A minibinder against a phage ABA sandwich domain

The target is a phage ABA sandwich domain-containing protein from Orbaceae, possibly represented here by a single domain.

Target sequence: MDELTPKNAEQKHMIQILLAKMQGVDVEVQRSDGGWSTSTHDVISIDLIYRIKLHELPISSEMWAMIDKKWKWAAKDYGGHVFFYTDRPFIFEEDLDWTYESGNACECALAINTDGIDWQKSLTKRPEGV

The site combines several strands with loops rich in aromatic and acidic residues. The binder is a helical protein of 82 residues.

Starting binder sequence: QSEVIKLLPKFARMFTYAGRNNPDAAKKVKKKVEEELKEAKKDGASDRIINILEKMIEALDEAGGDGSKLKLMLKKIKKEVR

This is the structural model for those sequences.
Amino acid sequence: MDELTPKNAEQKHMIQILLAKMQGVDVEVQRSDGGWSTSTHDVISIDLIYRIKLHELPISSEMWAMIDKKWKWAAKDYGGHVFFYTDRPFIFEEDLDWTYESGNACECALAINTDGIDWQKSLTKRPEGV
Amino acid sequence: QSEVIKLLPKFARMFTYAGRNNPDAAKKVKKKVEEELKEAKKDGASDRIINILEKMIEALDEAGGDGSKLKLMLKKIKKEVR
Repeated sequence: MDELTPKNAEQKHMIQILLAKMQGVDVEVQRSDGGWSTSTHDVISIDLIYRIKLHELPISSEMWAMIDKKWKWAAKDYGGHVFFYTDRPFIFEEDLDWTYESGNACECALAINTDGIDWQKSLTKRPEGV
Repeated sequence: QSEVIKLLPKFARMFTYAGRNNPDAAKKVKKKVEEELKEAKKDGASDRIINILEKMIEALDEAGGDGSKLKLMLKKIKKEVR
């Protein structure tokens, strides 16, 4: 018996939404006004539009290209401040911020909107080739 | 010694709240750190504890109420004390 495989991008997307819900990844559903609501229950309707909620910082490739190549990571702290790091940062469990052990950090002065981004999930890697 | 470990989470959280709130909150946190420094000297605390507290006071002065700058300076202090 052959496995069913997705026949198009829409089917592939809905399979990813199901997997996201099974794995505890945040999912949003589009409202009639075009806005997005958190999808909190296990029922998925094939007539509705869903997306995986991204918590990565909205730093475009163009923005990264203006920043010194040594800055490889960005993350949002609890209070909303964003910092760049040369080396991968981490969270101490009791701290309300990201911390680093090696390398350096600097303030992020980019005009980006971080509203709705969970600071603990905000770790963002510089794209390859930028 | 072990008291440095107990102080790090306390001050990191205080500075996070102070940097988020406003320059007046930063002044109140500075006063609290200055009181802690005074008690630490009176109690004969280690040079390491004294230096950390002094660096925290310097960071609060240099940030001038800029929460992002204060937080960056605290990240650097935390790295140094590890």

The target's strands supply Asp77, His81, Phe83, Tyr85 and Ala105 to Glu107, while its loops supply Tyr78 and most of Phe90 to Asn104. The starting binder meets this surface mainly through helix 4. All structures here are modeled, and every effect on binding is a prediction drawn from them, not a measurement. Each variant is made from, and compared with, the best binder so far, called the parent sequence.

Mutating glutamine 1 to serine, proline 9 to isoleucine, isoleucine 49 to valine and arginine 82 to glutamine probably improves binding in the model. Binder positions 1 and 49 make no lasting target contact, and Ile9 only grazes target Glu93 and Glu94. Binder Arg82 rests on target Phe90 and Phe92, whereas Gln82 merely brushes Phe90 and Thr99. These contacts do not explain the gain. Removing a proline may steady helix 1, but no mutation is isolated. All four enter the parent sequence.

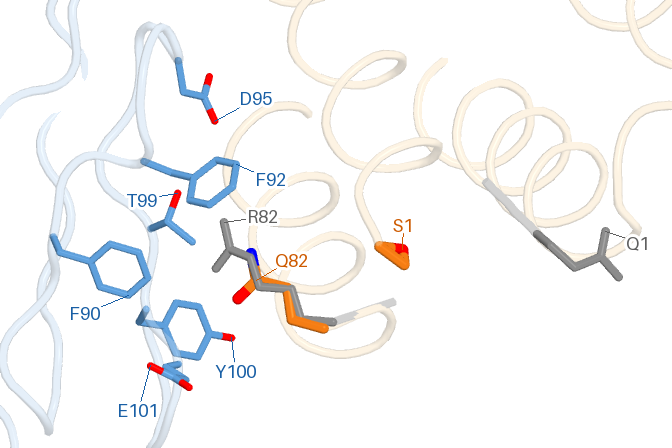
Arginine 82 to glutamine and glutamine 1 to serine, with old side chains gray, new ones orange and target residues, including Phe90, Phe92 and Thr99, blue. Throughout, dashed lines are the polar contacts of just the one model drawn; a bond that most other predictions lack is treated as absent in the text.

The next variant changes serine 68 to lysine and leucine 72 to isoleucine, and the predicted effect is strongly destabilizing for binding. In the parent, Ser68 hydrogen-bonds to target His81 and Glu107, and Leu72 lies against the target's strands. The variant cannot be placed reliably, perhaps because neither replacement fits this closely packed patch.

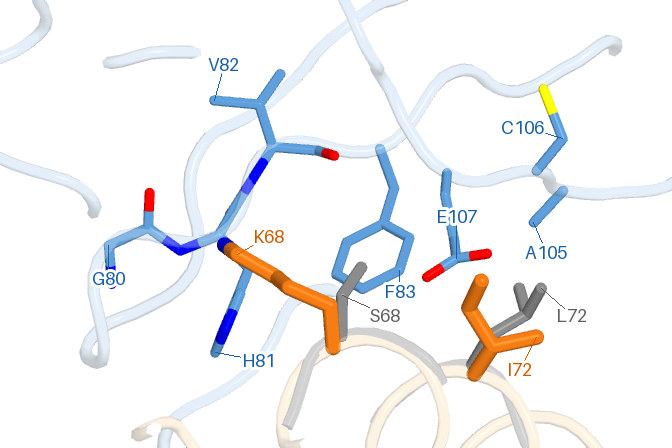
Serine 68 to lysine and leucine 72 to isoleucine, overlaid on the parent's pose near target His81, Phe83 and Glu107.

With leucine 72 to isoleucine alone, the modeled association seems to deteriorate sharply. Binder Leu72 nestles against target Phe83, Ala105, Cys106 and Glu107, while its isomer yields no dependable complex. Isoleucine is similarly hydrophobic but branches closer to the backbone, which suggests that shape matters here.

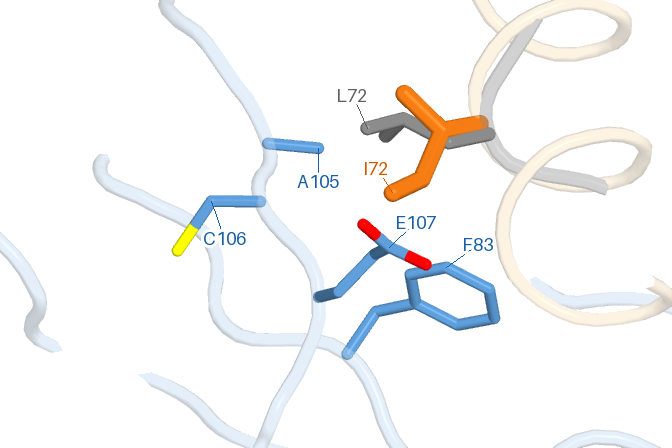
Leucine 72 to isoleucine, overlaid on the parent's pose beside target Phe83, Ala105, Cys106 and Glu107.

Put simply, leucine 8 to isoleucine is predicted to make the binder stick more tightly. Neither side chain, on helix 1, keeps contact with the target, so the effect is presumably indirect. Binder Lys78 gains a hydrogen bond to target Thr99 and binder Gln82 settles against target Glu101, although binder Ser68 loses its backbone bond to target His81. Ile8 is carried forward.

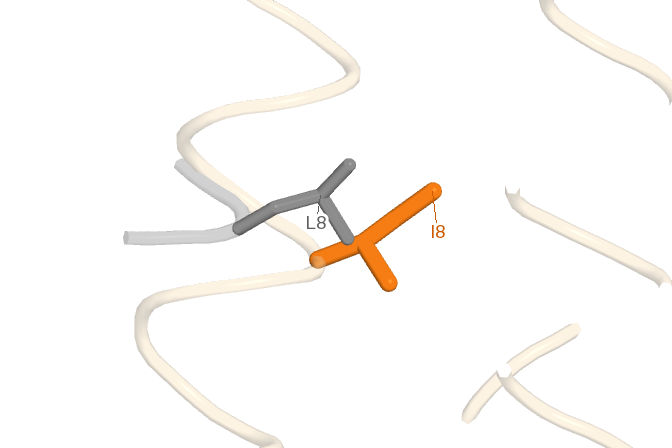
Leucine 8 to isoleucine, with no target residue near enough to draw.

Combining arginine 20 to tryptophan, lysine 69 to histidine, leucine 72 to isoleucine and lysine 75 to tyrosine is expected to impair binding severely. In the parent, Arg20 hydrogen-bonds to target Tyr78, and the Lys69 backbone to target Glu107. Binder Lys75 forms a salt bridge with target Asp77 and hydrogen bonds to Tyr85 and the Trp98 backbone, a network tyrosine is unlikely to reproduce. No clear binding mode emerges, though Ile72 alone could account for that.

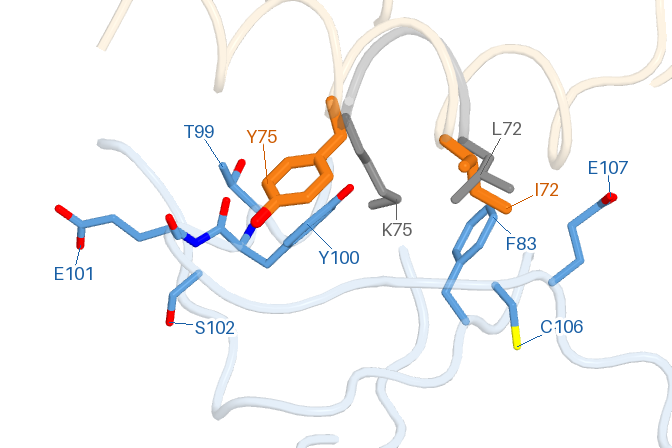
Lysine 75 to tyrosine and leucine 72 to isoleucine, overlaid on the parent's pose near target Phe83, Tyr100 and Cys106.

For lysine 78 to phenylalanine, the computed verdict is a large loss of binding. Binder Lys78, on helix 4, pairs with target Asp95 and hydrogen-bonds to Thr99. A phenyl ring can do neither, which may be why the variant finds no settled position.

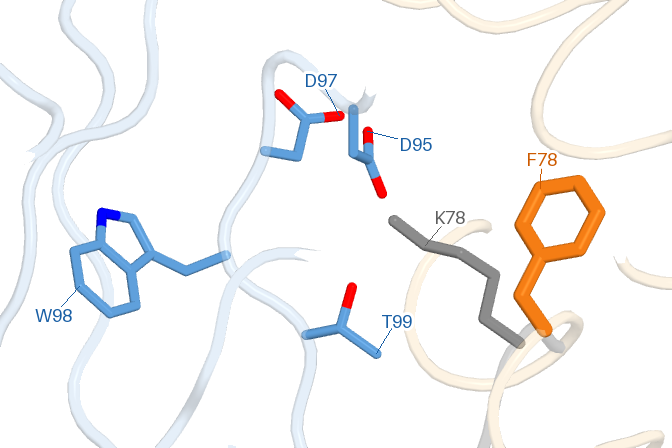
Lysine 78 to phenylalanine, overlaid on the parent's pose near target Asp95, Asp97 and Thr99.

With arginine 13 to histidine and lysine 75 to valine, the predicted association seems far weaker, and the binder's placement becomes uncertain. Binder Arg13 reaches from helix 1 to bond with the backbone of target Glu94 and lean on Leu96. Histidine may be too short for this, and valine lacks both the reach and the charge of binder Lys75. Their separate costs are unknown.

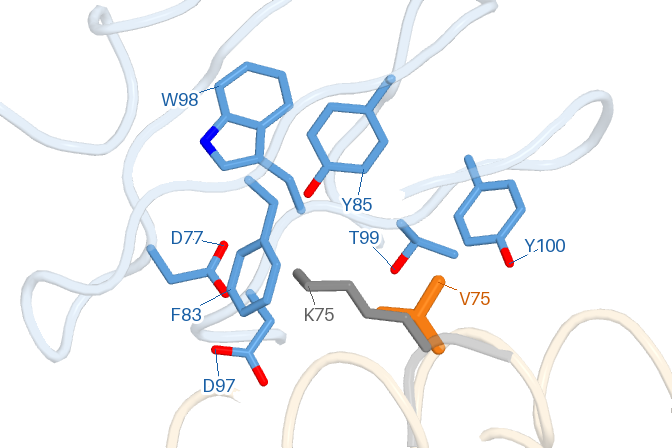
Lysine 75 to valine, overlaid on the parent's pose among target Asp77, Phe83, Tyr85 and Trp98.

In plain terms, arginine 20 to isoleucine, lysine 71 to aspartate, lysine 75 to methionine and lysine 76 to leucine are expected to make the binder stick much less tightly. No reliable complex results. Binder Lys76 only skims the target, but Arg20 bonds to target Tyr78, and Lys71 and Lys75 pair with target Asp97 and Asp77, respectively. Stripping positive charge and adding a carboxylate probably suits this acidic surface poorly.

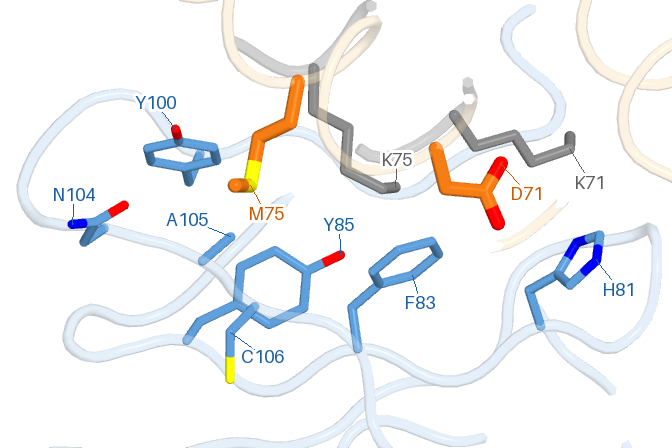
Lysine 75 to methionine and lysine 71 to aspartate, overlaid on the parent's pose near target His81, Phe83 and Tyr85.

Together, alanine 12 to tyrosine, tyrosine 17 to valine, lysine 76 to glutamine and lysine 78 to histidine probably impair binding greatly, as modeled. Binder Tyr12 adds packing against target Phe92, Leu96 and Asp97 and a hydrogen bond to Thr99, while binder position 76 stays marginal. However, binder Val17 loses touch with target Leu96, and binder His78 lacks the salt bridge to target Asp95. Binder Ile5 and Arg13 also lose their links to target Phe92 and Glu94. The added contacts apparently cannot repay these losses.

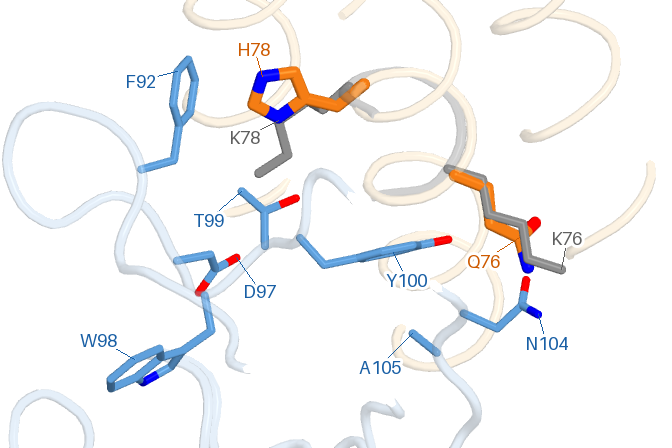
Lysine 78 to histidine and lysine 76 to glutamine, with target Phe92, Thr99, Tyr100 and Ala105.

A variant with isoleucine 5 to leucine, serine 68 to threonine, lysine 69 to glutamate and lysine 76 to methionine is predicted to form a much less stable complex. In the parent, Ile5 touches target Phe92, and both Ser68 and the Lys69 backbone bond to target Glu107. A new glutamate might repel that acid, but the variant's geometry is too uncertain to assign a cause.

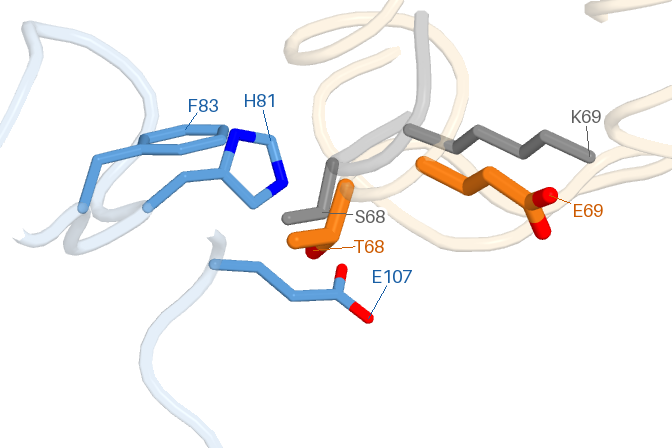
Serine 68 to threonine and lysine 69 to glutamate, with target His81, Phe83 and Glu107.

With isoleucine 52 to alanine and glycine 67 to alanine, the computed association seems to improve. Binder position 52, on helix 3, makes no persistent target contact, and position 67 grazes target His81 before and after. Binder Lys69 even loses its backbone bond to target Glu107, so the contacts offer no explanation. Alanine may firm up helix 4 relative to glycine, but either mutation could be responsible. Both join the parent sequence.

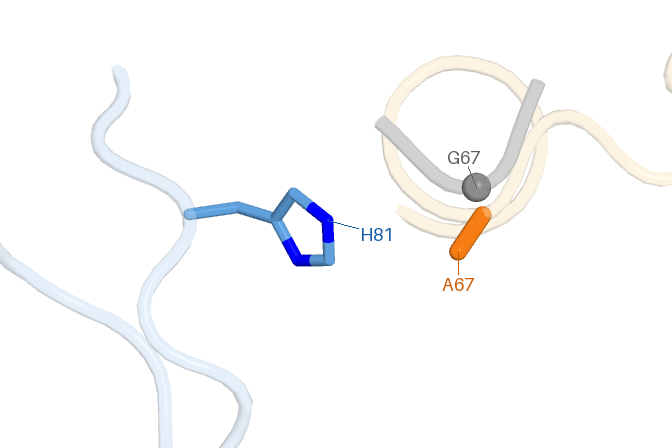
Glycine 67 to alanine, beside target His81.

Simply stated, tyrosine 17 to arginine with lysine 75 to arginine is predicted to loosen the binder's hold greatly, leaving its orientation unresolved. The parent's Tyr17 lies on target Leu96, and its Lys75 runs along target Phe83 and Tyr100 to reach its polar partners. Arginine keeps the charge at 75, but its broader tip may not fit. The change at 17 could also contribute.

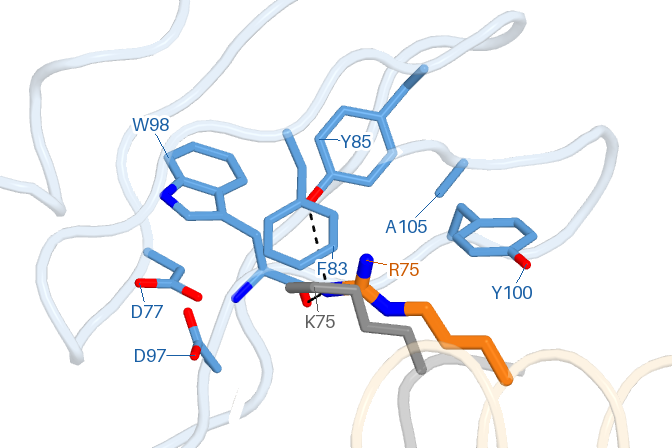
Lysine 75 to arginine, with target Asp77, Phe83, Tyr85 and Tyr100.

Isoleucine 5 to asparagine probably impairs binding in the model. Both side chains touch target Phe92, but a polar amide is likely a poorer partner for the ring. Binder Gln82 also loses its hydrogen bond to the backbone of target Tyr100 and its contact with Glu101.

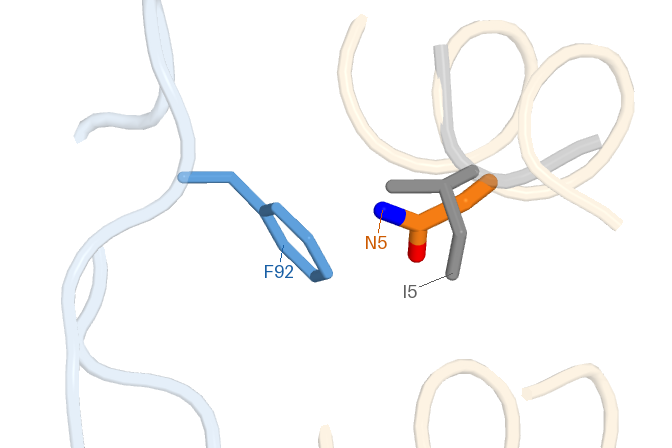
Isoleucine 5 to asparagine, beside target Phe92.

For isoleucine 9 to lysine with lysine 79 to phenylalanine, the prediction is a strong destabilization of binding. In the current parent, Ile9 rests on target Phe92 and Asp95, and Lys79 stretches along target Tyr100, Glu101 and Ser102. The variant has no well-defined placement, perhaps because it puts charge beside an aromatic ring and a ring beside a polar loop.

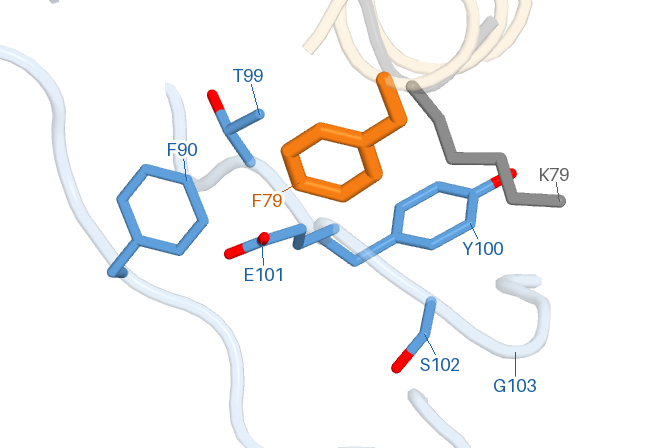
Lysine 79 to phenylalanine, overlaid on the parent's pose near target Tyr100, Glu101 and Ser102.

With asparagine 22 to serine, the modeled association seems to hold. This binder loop position has no regular target partner in either form. Binder Lys75 gains packing against target Tyr85 without evident benefit, and the mutation is not kept.

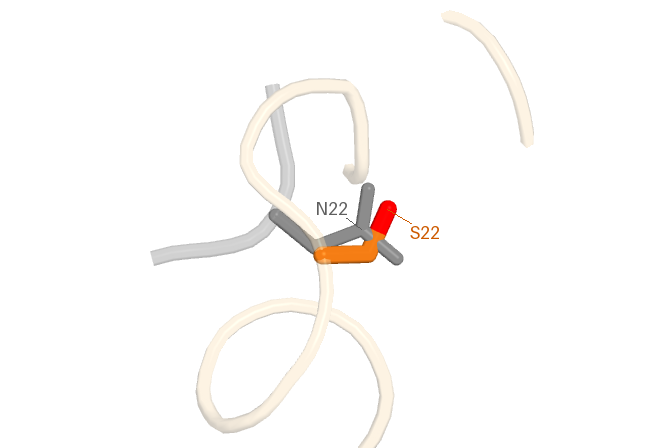
Asparagine 22 to serine, with no target residue near enough to draw.

Put simply, isoleucine 9 to lysine alone is expected to make the binder stick far less tightly. Binder Lys9 gains a salt bridge to target Asp95, but positions 9 and 5 both lose their packing on target Phe92. On helix 4, Lys75 and Lys78 replace Lys71 as partners of target Asp97, and Lys75 leaves target Tyr100. The new ion pairs appear to be worth less than the lost hydrophobic packing.

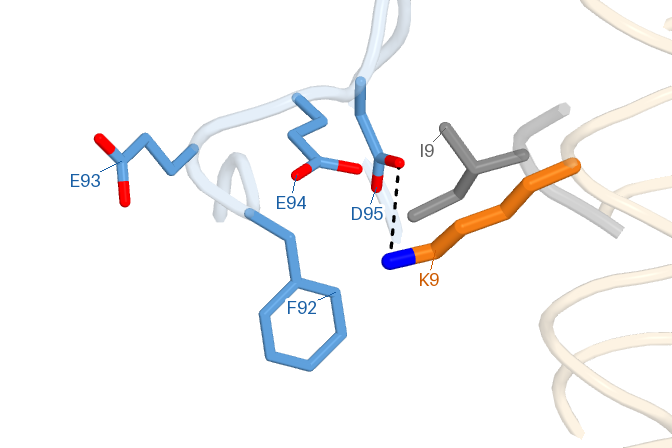
Isoleucine 9 to lysine, with target Phe92, Glu93, Glu94 and Asp95.

The best design overall carries Ser1, Ile8, Ile9, Val49, Ala52, Ala67 and Gln82. Its interface is modeled with confidence, and it is predicted to bind far better than the starting binder.

Final binder sequence: SSEVIKLIIKFARMFTYAGRNNPDAAKKVKKKVEEELKEAKKDGASDRVINALEKMIEALDEAGGDASKLKLMLKKIKKEVQ

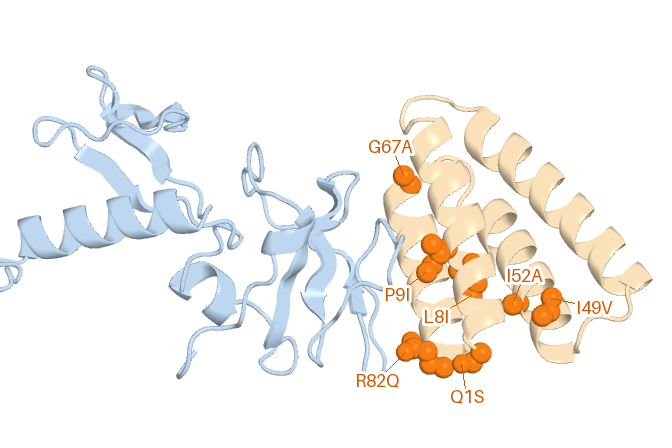
The final complex, with the target pale blue, the binder pale orange and side chains that differ from the start as orange spheres.

The predictions favor a binder whose helix 4 sets leucine at 72 against target Phe83, Ala105 and Cys106, with lysines at 71, 75 and 78 meeting target Asp97, Asp77 and Asp95, respectively. On helix 1 they favor hydrophobic Ile5 and Ile9 against target Phe92. Single mutations support binder positions 5, 9, 72 and 78. The case for Lys71 and Lys75 rests on contacts and combined mutations, as does that for a small Ser68 by target Glu107, a long Lys79 by target Glu101, and Arg13 and Tyr17 over target Leu96.

The predictions disfavor isoleucine at 72, polar residues facing target Phe92, and loss of the lysines that meet the target's acids. The gains come from mutations mostly at the rim of the interface or away from it, with these central side chains left intact.